The target is a transthyretin/hydroxyisourate hydrolase domain-containing protein from Pseudonocardia.

Target sequence: MTLTLRVYDLLHGRPAAEVQARMEYEVDGCWELARVALTDGTGLLTETGPDRHRLPVRIVIDARRYFAAQGVAVTTDEITVDAGTAGPGVSRDVVLQIAPHGYAVWTGHSG

Starting binder: MRYYHLRLEIEVGEVRSLREGRARAGYLAARAFALALPRLRRRIRIRINGIEAELISEDGDDRRYRFRQTVTVPV

Backbone model:
């Protein structure tokens, strides 16, 4: 599976760098942590992993951490994005726009 | 690979009414579409007023709404 996350900071009108995202998959009804990573200077995070199982995948974005580092209070603690089911040759695009009191996320895949 | 499946989710908080929530969501959607999805801009028009809103929390005068839409775009 290849996952691409792009994060934009709508408050400041720029890519959101160093945004923490954790990727999890669901095993037997429980979400298990696969990886934690940060967006780069252009707001990009790309993850490529082995396709062991066909499991649901989610990304949890810590927008509070990002805005708190800038002294900005927010009302949304974490943003959870359903990234679909992992599998061989699966590609997912996630585009997230964050603001202190809301967000917009686009999730896309070819199929 | 004939279709690109796109899901939009918008959440807005600290609004006092559904009308305010839709206005805030419309702003976020317009910004998101203009900044993040240029390859799709000719094929997708987001109409927040037509999307069913879910009230997900209410604390006194402050409300939080969620808007969801799925779009399939031929490629």
């Amino acid at each position: 599976m290849t996952l691409t996350l792009r994060v934009y900071d709508l408050l400041h009108g720029r890519p959101a760098a160093e945004v923490q995202a954790r990727m999890e998959y669901e095993v037997d009804g429980c979400w298990e942590l696969a990886r934690v990573a940060l967006t780069d200077g252009t707001g990009l995070l790309t993850e490529t992993g082995p396709d062991r199982h066909r499991l649901p995948v989610r990304i949890v974005i810590d927008a509070r951490r990002y805005f708190a580092a800038q002294g900005v209070a927010v009302t949304t603690d974490e943003i959870t994005v359903d990234a679909g089911t992992a599998g061989p040759g699966v590609s997912r695009d996630v585009v997230l726009q964050i603001a202190p009191h809301g967000y917009a996320v686009w999730t896309g895949h070819s199929g | 690979m004939r279709y690109y499946h796109l899901r939009l989710e918008i959440e807005v908080g600290e609004v006092r009414s559904l009308r305010e929530g839709r206005a805030r969501a419309g702003y976020l959607a317009a910004r998101a579409f203009a900044l993040a999805l240029p390859r799709l801009r000719r094929r997708i028009r987001i109409r927040i007023n037509g999307i069913e809103a879910e009230l997900i929390s209410e604390d006194g005068d402050d409300r939080r709404y969620r808007f969801r839409q799925t779009v399939t775009v031929p490629v």

All structures and binding effects here are computed, not measured, and may be mistaken.

Problem: How does the starting binder fare with H5→I, A32→S and R64→A?

Solution: Predicted binding is greatly reduced, with no reliable pose. H5 lay against target H109 and G111, A32 touched target Q97, and R64 hydrogen-bonded to target T75 and T76. Alanine cannot make those side-chain bonds, but no single mutation can be blamed.

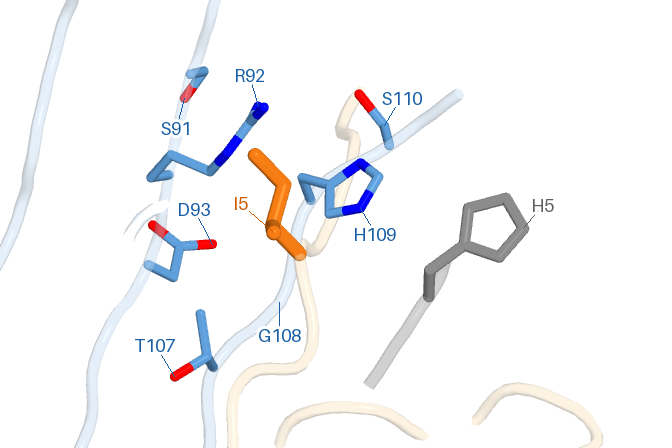
H5→I near target T107 and H109, with the old side chain gray, the new one orange and target residues blue. Only one of the repeated predictions is pictured each time, with dashes for its possible hydrogen bonds; the text follows the consensus of the predictions, so the two can differ.

Problem: What do M1→Q, Y4→D and V12→Y do to the starting binder?

Solution: The mutant badly underperforms in silico and has no dependable pose. M1 and V12 made little contact, whereas Y4 hydrogen-bonded to target D93. An aspartate there might repel that acid.

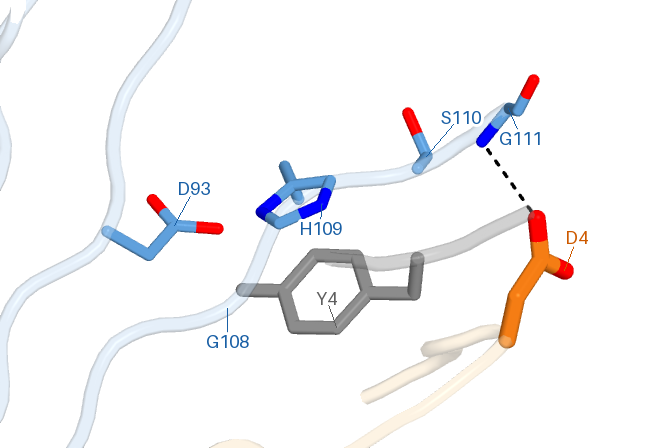
Y4→D near target D93, G108 and H109.

Problem: What follows from R7→A, L8→M and L28→V?

Solution: The predicted effect is strongly negative, and the binder's placement becomes uncertain. R7 formed a salt bridge with target D82, while L8 and L28 rested on target W106 and Y103. Changing both leucines may disturb the hydrophobic fit.

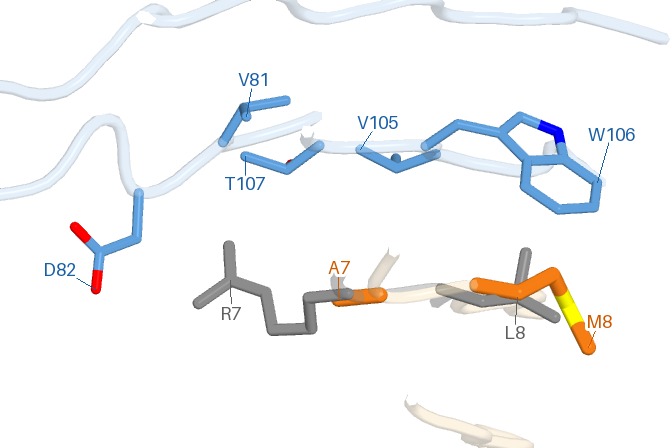
R7→A and L8→M near target D82, W106 and T107.

Problem: How do L6→K, E9→I, I10→V and A32→Q affect binding?

Solution: They are predicted to weaken it severely, leaving no trustworthy pose. The original residues touched target W106, V105, A104 and Q97, respectively. A charged lysine in leucine's place against tryptophan is one plausible cost.

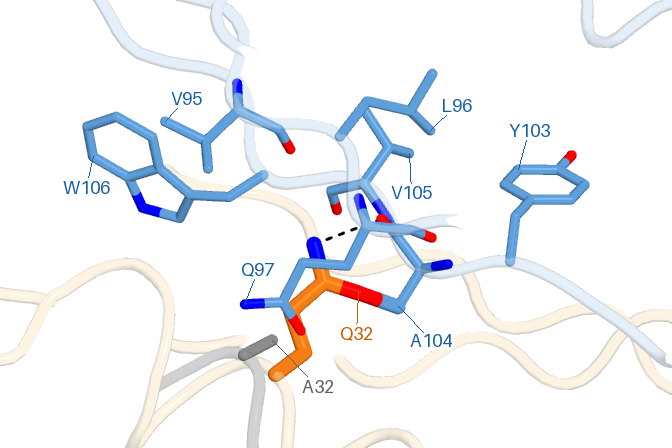
A32→Q near target V95, Q97 and W106.

Problem: What happens with R7→N and A32→S?

Solution: Predicted binding is improved, and this mutant becomes the working design. In the binder's first strand, N7 gives up the salt bridge to target D82 but keeps the backbone bond to target T107. In the helix, S32 hydrogen-bonds to target Q97 and W106; its small hydroxyl may suit the tryptophan's ring NH. Binder E9 and V71 also gain contact with target Y103 and W106, respectively. Neither mutation is tested alone.

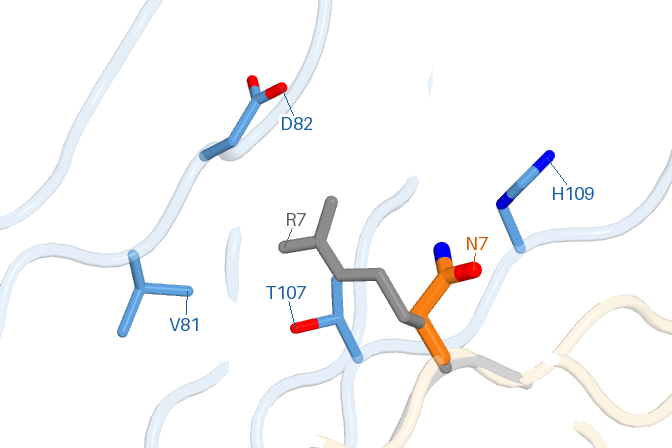
R7→N near target D82 and T107.

Problem: How does the working design respond to I10→V, G21→A, G26→A and I48→F?

Solution: The mutant outperforms it in silico and replaces it. V10 sits against target A104 as isoleucine did, the other positions make no lasting target contact, and binder V71 leaves target W106. The contacts do not explain the gain, though alanines may steady the helix better than glycines.

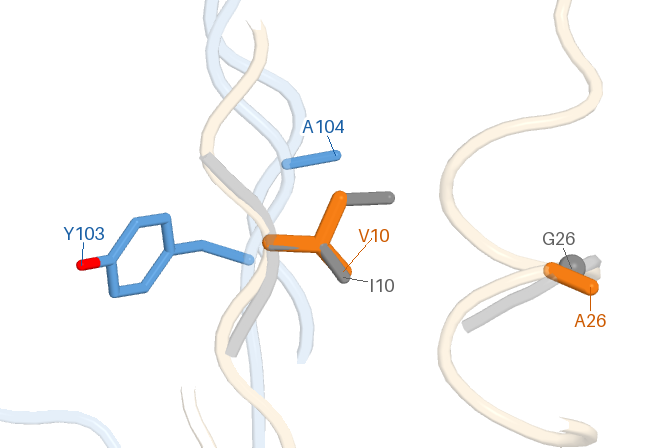
I10→V and G26→A with target Y103 and A104.

Problem: What is the effect of H5→R, L8→H, E11→K and R31→L?

Solution: Predicted binding is sharply reduced, and no convincing pose emerges. E11 hydrogen-bonded to target Y103, L8 touched target W106, H5 paired with target H109, and R31 lay on target L10. Reversing the charge at 11 or making position 8 polar could each hurt.

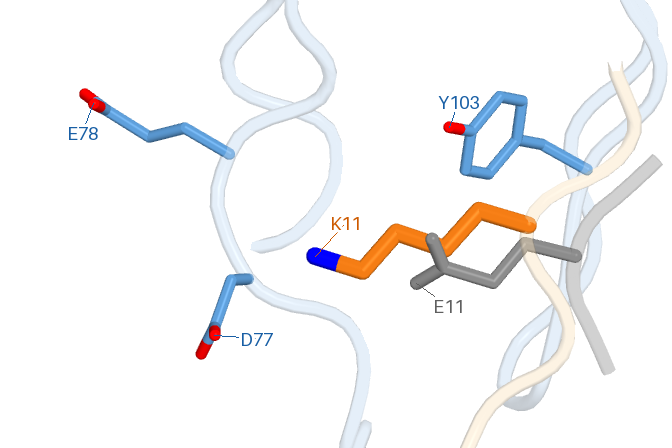
E11→K near target D77, E78 and Y103.

Problem: What about L35→H and A36→V in the helix?

Solution: The pair is predicted to impair binding. H35, like the leucine, finds no stable partner. V36 reaches target V95 and binder R64 bonds to the backbone of target H101, but binder P38 leaves target D93. Extra bulk at 36 may shift the helix.

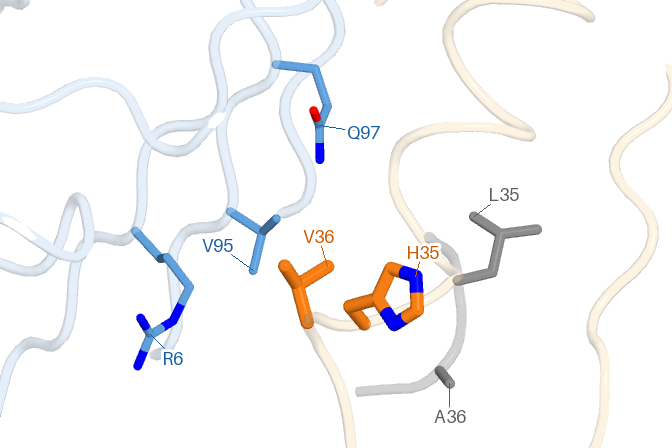
L35→H and A36→V near target R6, V95 and Q97.

Problem: What results from Y4→R, A23→V and L35→H?

Solution: These are predicted to strengthen binding, giving a new working design. R4 drops tyrosine's contacts with target D93 and G108 through S110, and binder Y3 and H5 lose their backbone pairing. V23 stays off the interface. H35 now meets target Y8, binder R31 bonds to the backbone of target L10, and binder A36 and V71 reach target W106. Closer helix contact may outweigh the loosened strand end.

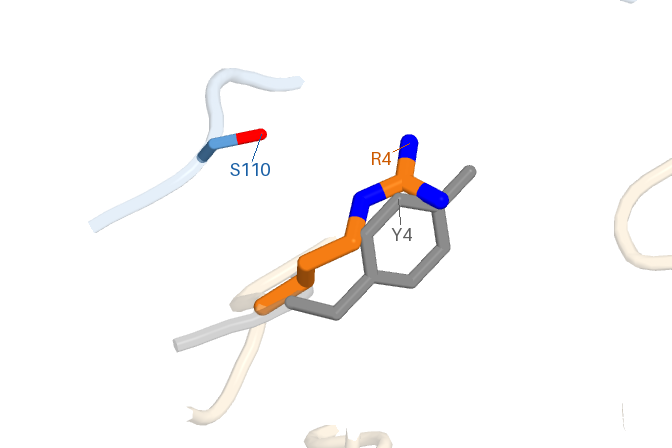
Y4→R near target S110.

Problem: How does this working design take H5→I and E11→G?

Solution: The predicted effect is heavily negative. I5 restores a backbone bond to target H109, but G11 keeps only its backbone bond to target Y103, losing glutamate's side-chain bond and packing. Binder R64 also loses a bond to target T75. Glycine probably leaves the tyrosine unsupported.

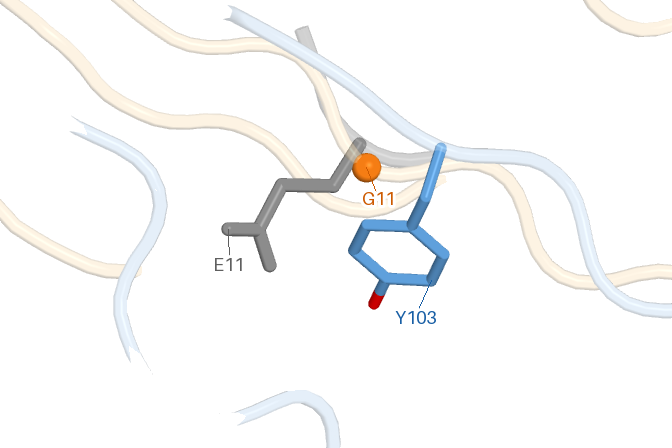
E11→G beside target Y103.

Problem: What comes of R4→K, N7→H, E9→D and E11→L?

Solution: The mutant underperforms by a wide margin in silico. K4 remains unengaged and backbone pairing survives, but the shorter D9 no longer reaches target Y103, and L11 touches that ring without a side-chain hydrogen bond. This suggests the tyrosine favors long, polar partners. Binder L28 and R31 also lose contacts.

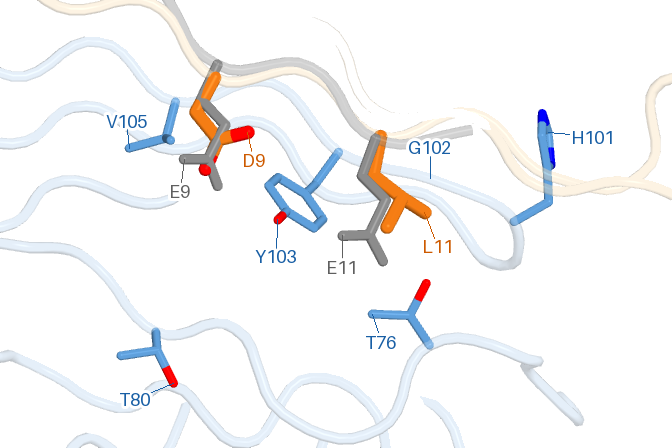
E9→D and E11→L near target Y103 and V105.

Problem: Where do E11→G, G13→S and I56→V leave binding?

Solution: Predicted binding is reduced. G11 again loses the side-chain contacts with target Y103, and V56 lies away from the target. Binder R64 loses a bond to target T75 and nears the like-charged target R64. S13 adds hydrogen bonds to target T75 and H101, perhaps partly compensating.

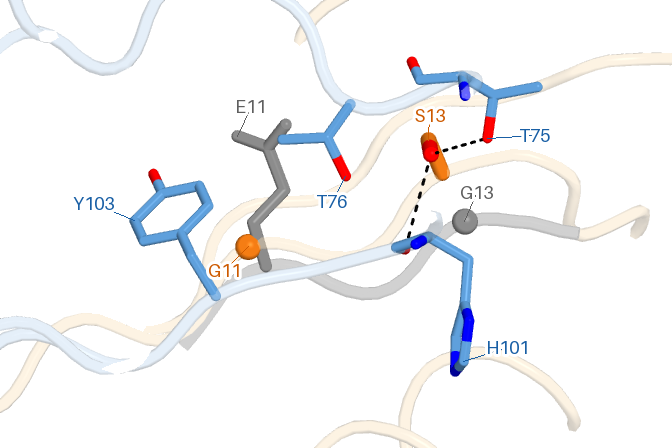
E11→G and G13→S near target T75, H101 and Y103.

Problem: How do R4→K, L6→F, N7→H and L8→M perform?

Solution: They are predicted to impair binding greatly. K4 only grazes the target, H7 keeps the backbone bond to target T107, and F6 and M8 still touch target W106, with F6 also reaching target G108. Binder R31 loses its bond to target L10. The contacts explain little, though leucines may fit the tryptophan better.

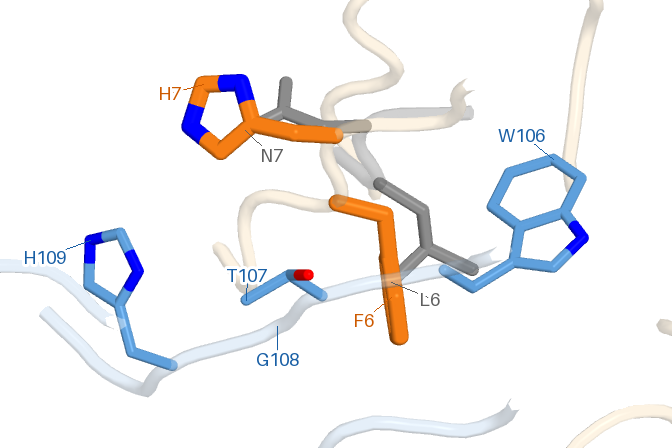
N7→H and L6→F near target W106, T107 and G108.

Problem: What do L6→A, E9→L, A36→Q and R66→K bring?

Solution: Predicted binding is much reduced. A6 offers target W106 less surface, L9 cannot hydrogen-bond to target Y103, and K66 stays marginal. Q36 trades target W106 for Y8, L96 and Q97, while binder R31 loses its bond to target L10. The new contacts apparently cannot repay the losses.

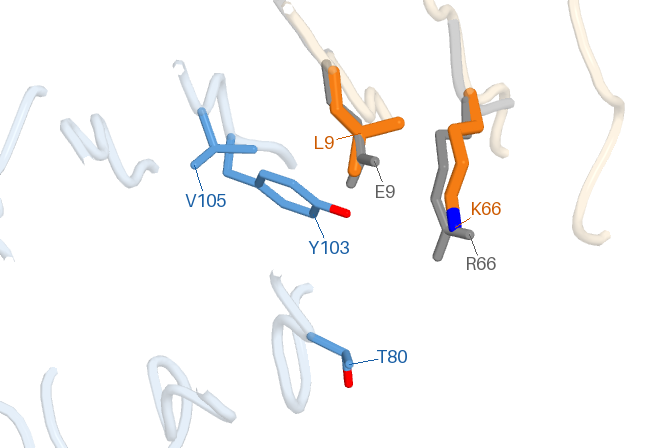
E9→L and R66→K near target T80, Y103 and V105.

Problem: What happens with R4→I, E14→A and R31→N?

Solution: The mutant underperforms in silico. I4 merely brushes target H109, and A14 keeps target H101 but loses T75. N31, probably too short, no longer reaches target L10. Binder S32 gains a backbone bond to target Q97, but binder A36 leaves target W106.

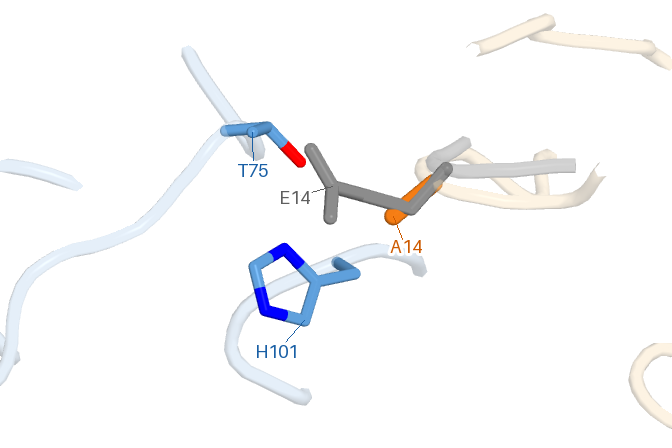
E14→A near target T75 and H101.

Problem: How do E9→D, S32→G and I46→T compare with the working design?

Solution: They are predicted to weaken binding. D9 again falls short of target Y103, and G32 has no hydroxyl for target W106, though T46 still touches that ring. Binder R31 and A36 lose contacts too, and new ones from binder Y3 to target D93 and G108 seem insufficient.

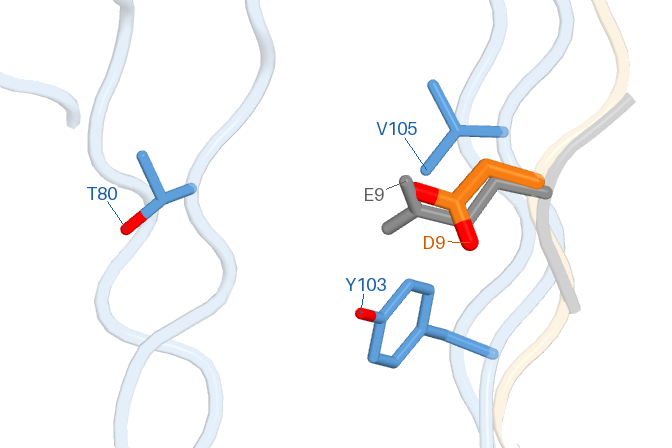
E9→D near target T80, Y103 and V105.

The best design carries Y4→R, R7→N, I10→V, G21→A, A23→V, G26→A, A32→S, L35→H and I48→F. It far outperforms the starting binder in silico, with a confidently modelled interface.

Final binder: MRYRHLNLEVEVGEVRSLREARVRAAYLAARSFAHALPRLRRRIRIRFNGIEAELISEDGDDRRYRFRQTVTVPV

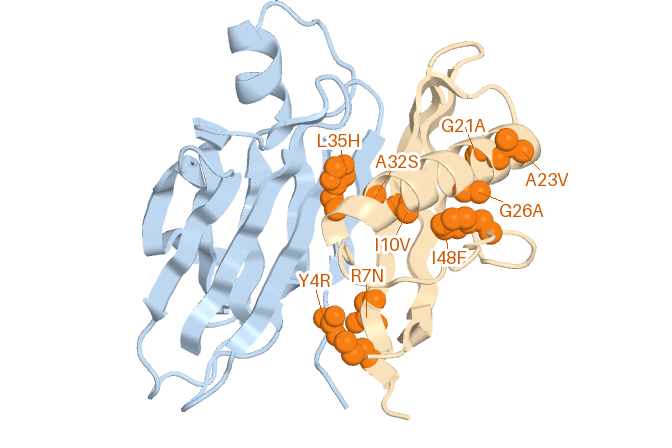
The final complex, with the target pale blue, the binder pale orange and side chains that differ from the start as orange spheres.

The predictions favor a binder strand whose positions 7, 9, 11 and 13 pair by backbone with target T107, V105, Y103 and H101. They favor surrounding target W106 with hydrophobic binder residues L6, L8, F33, A36, I46 and V71, plus a hydrogen bond from S32. Target Y103 appears to want long polar partners, here binder E9 and E11. At the edges, binder R31 reaches target L10, H35 meets target Y8, and E14 and R64 contact target T75. The salt bridge to target D82 and the contacts of binder Y4 appear dispensable.

Because mutations came in groups, the cautions are inferences: avoid shortening either glutamate at 9 and 11 or making it nonpolar, replacing the leucines at 6 and 8, enlarging A36, or shortening R31.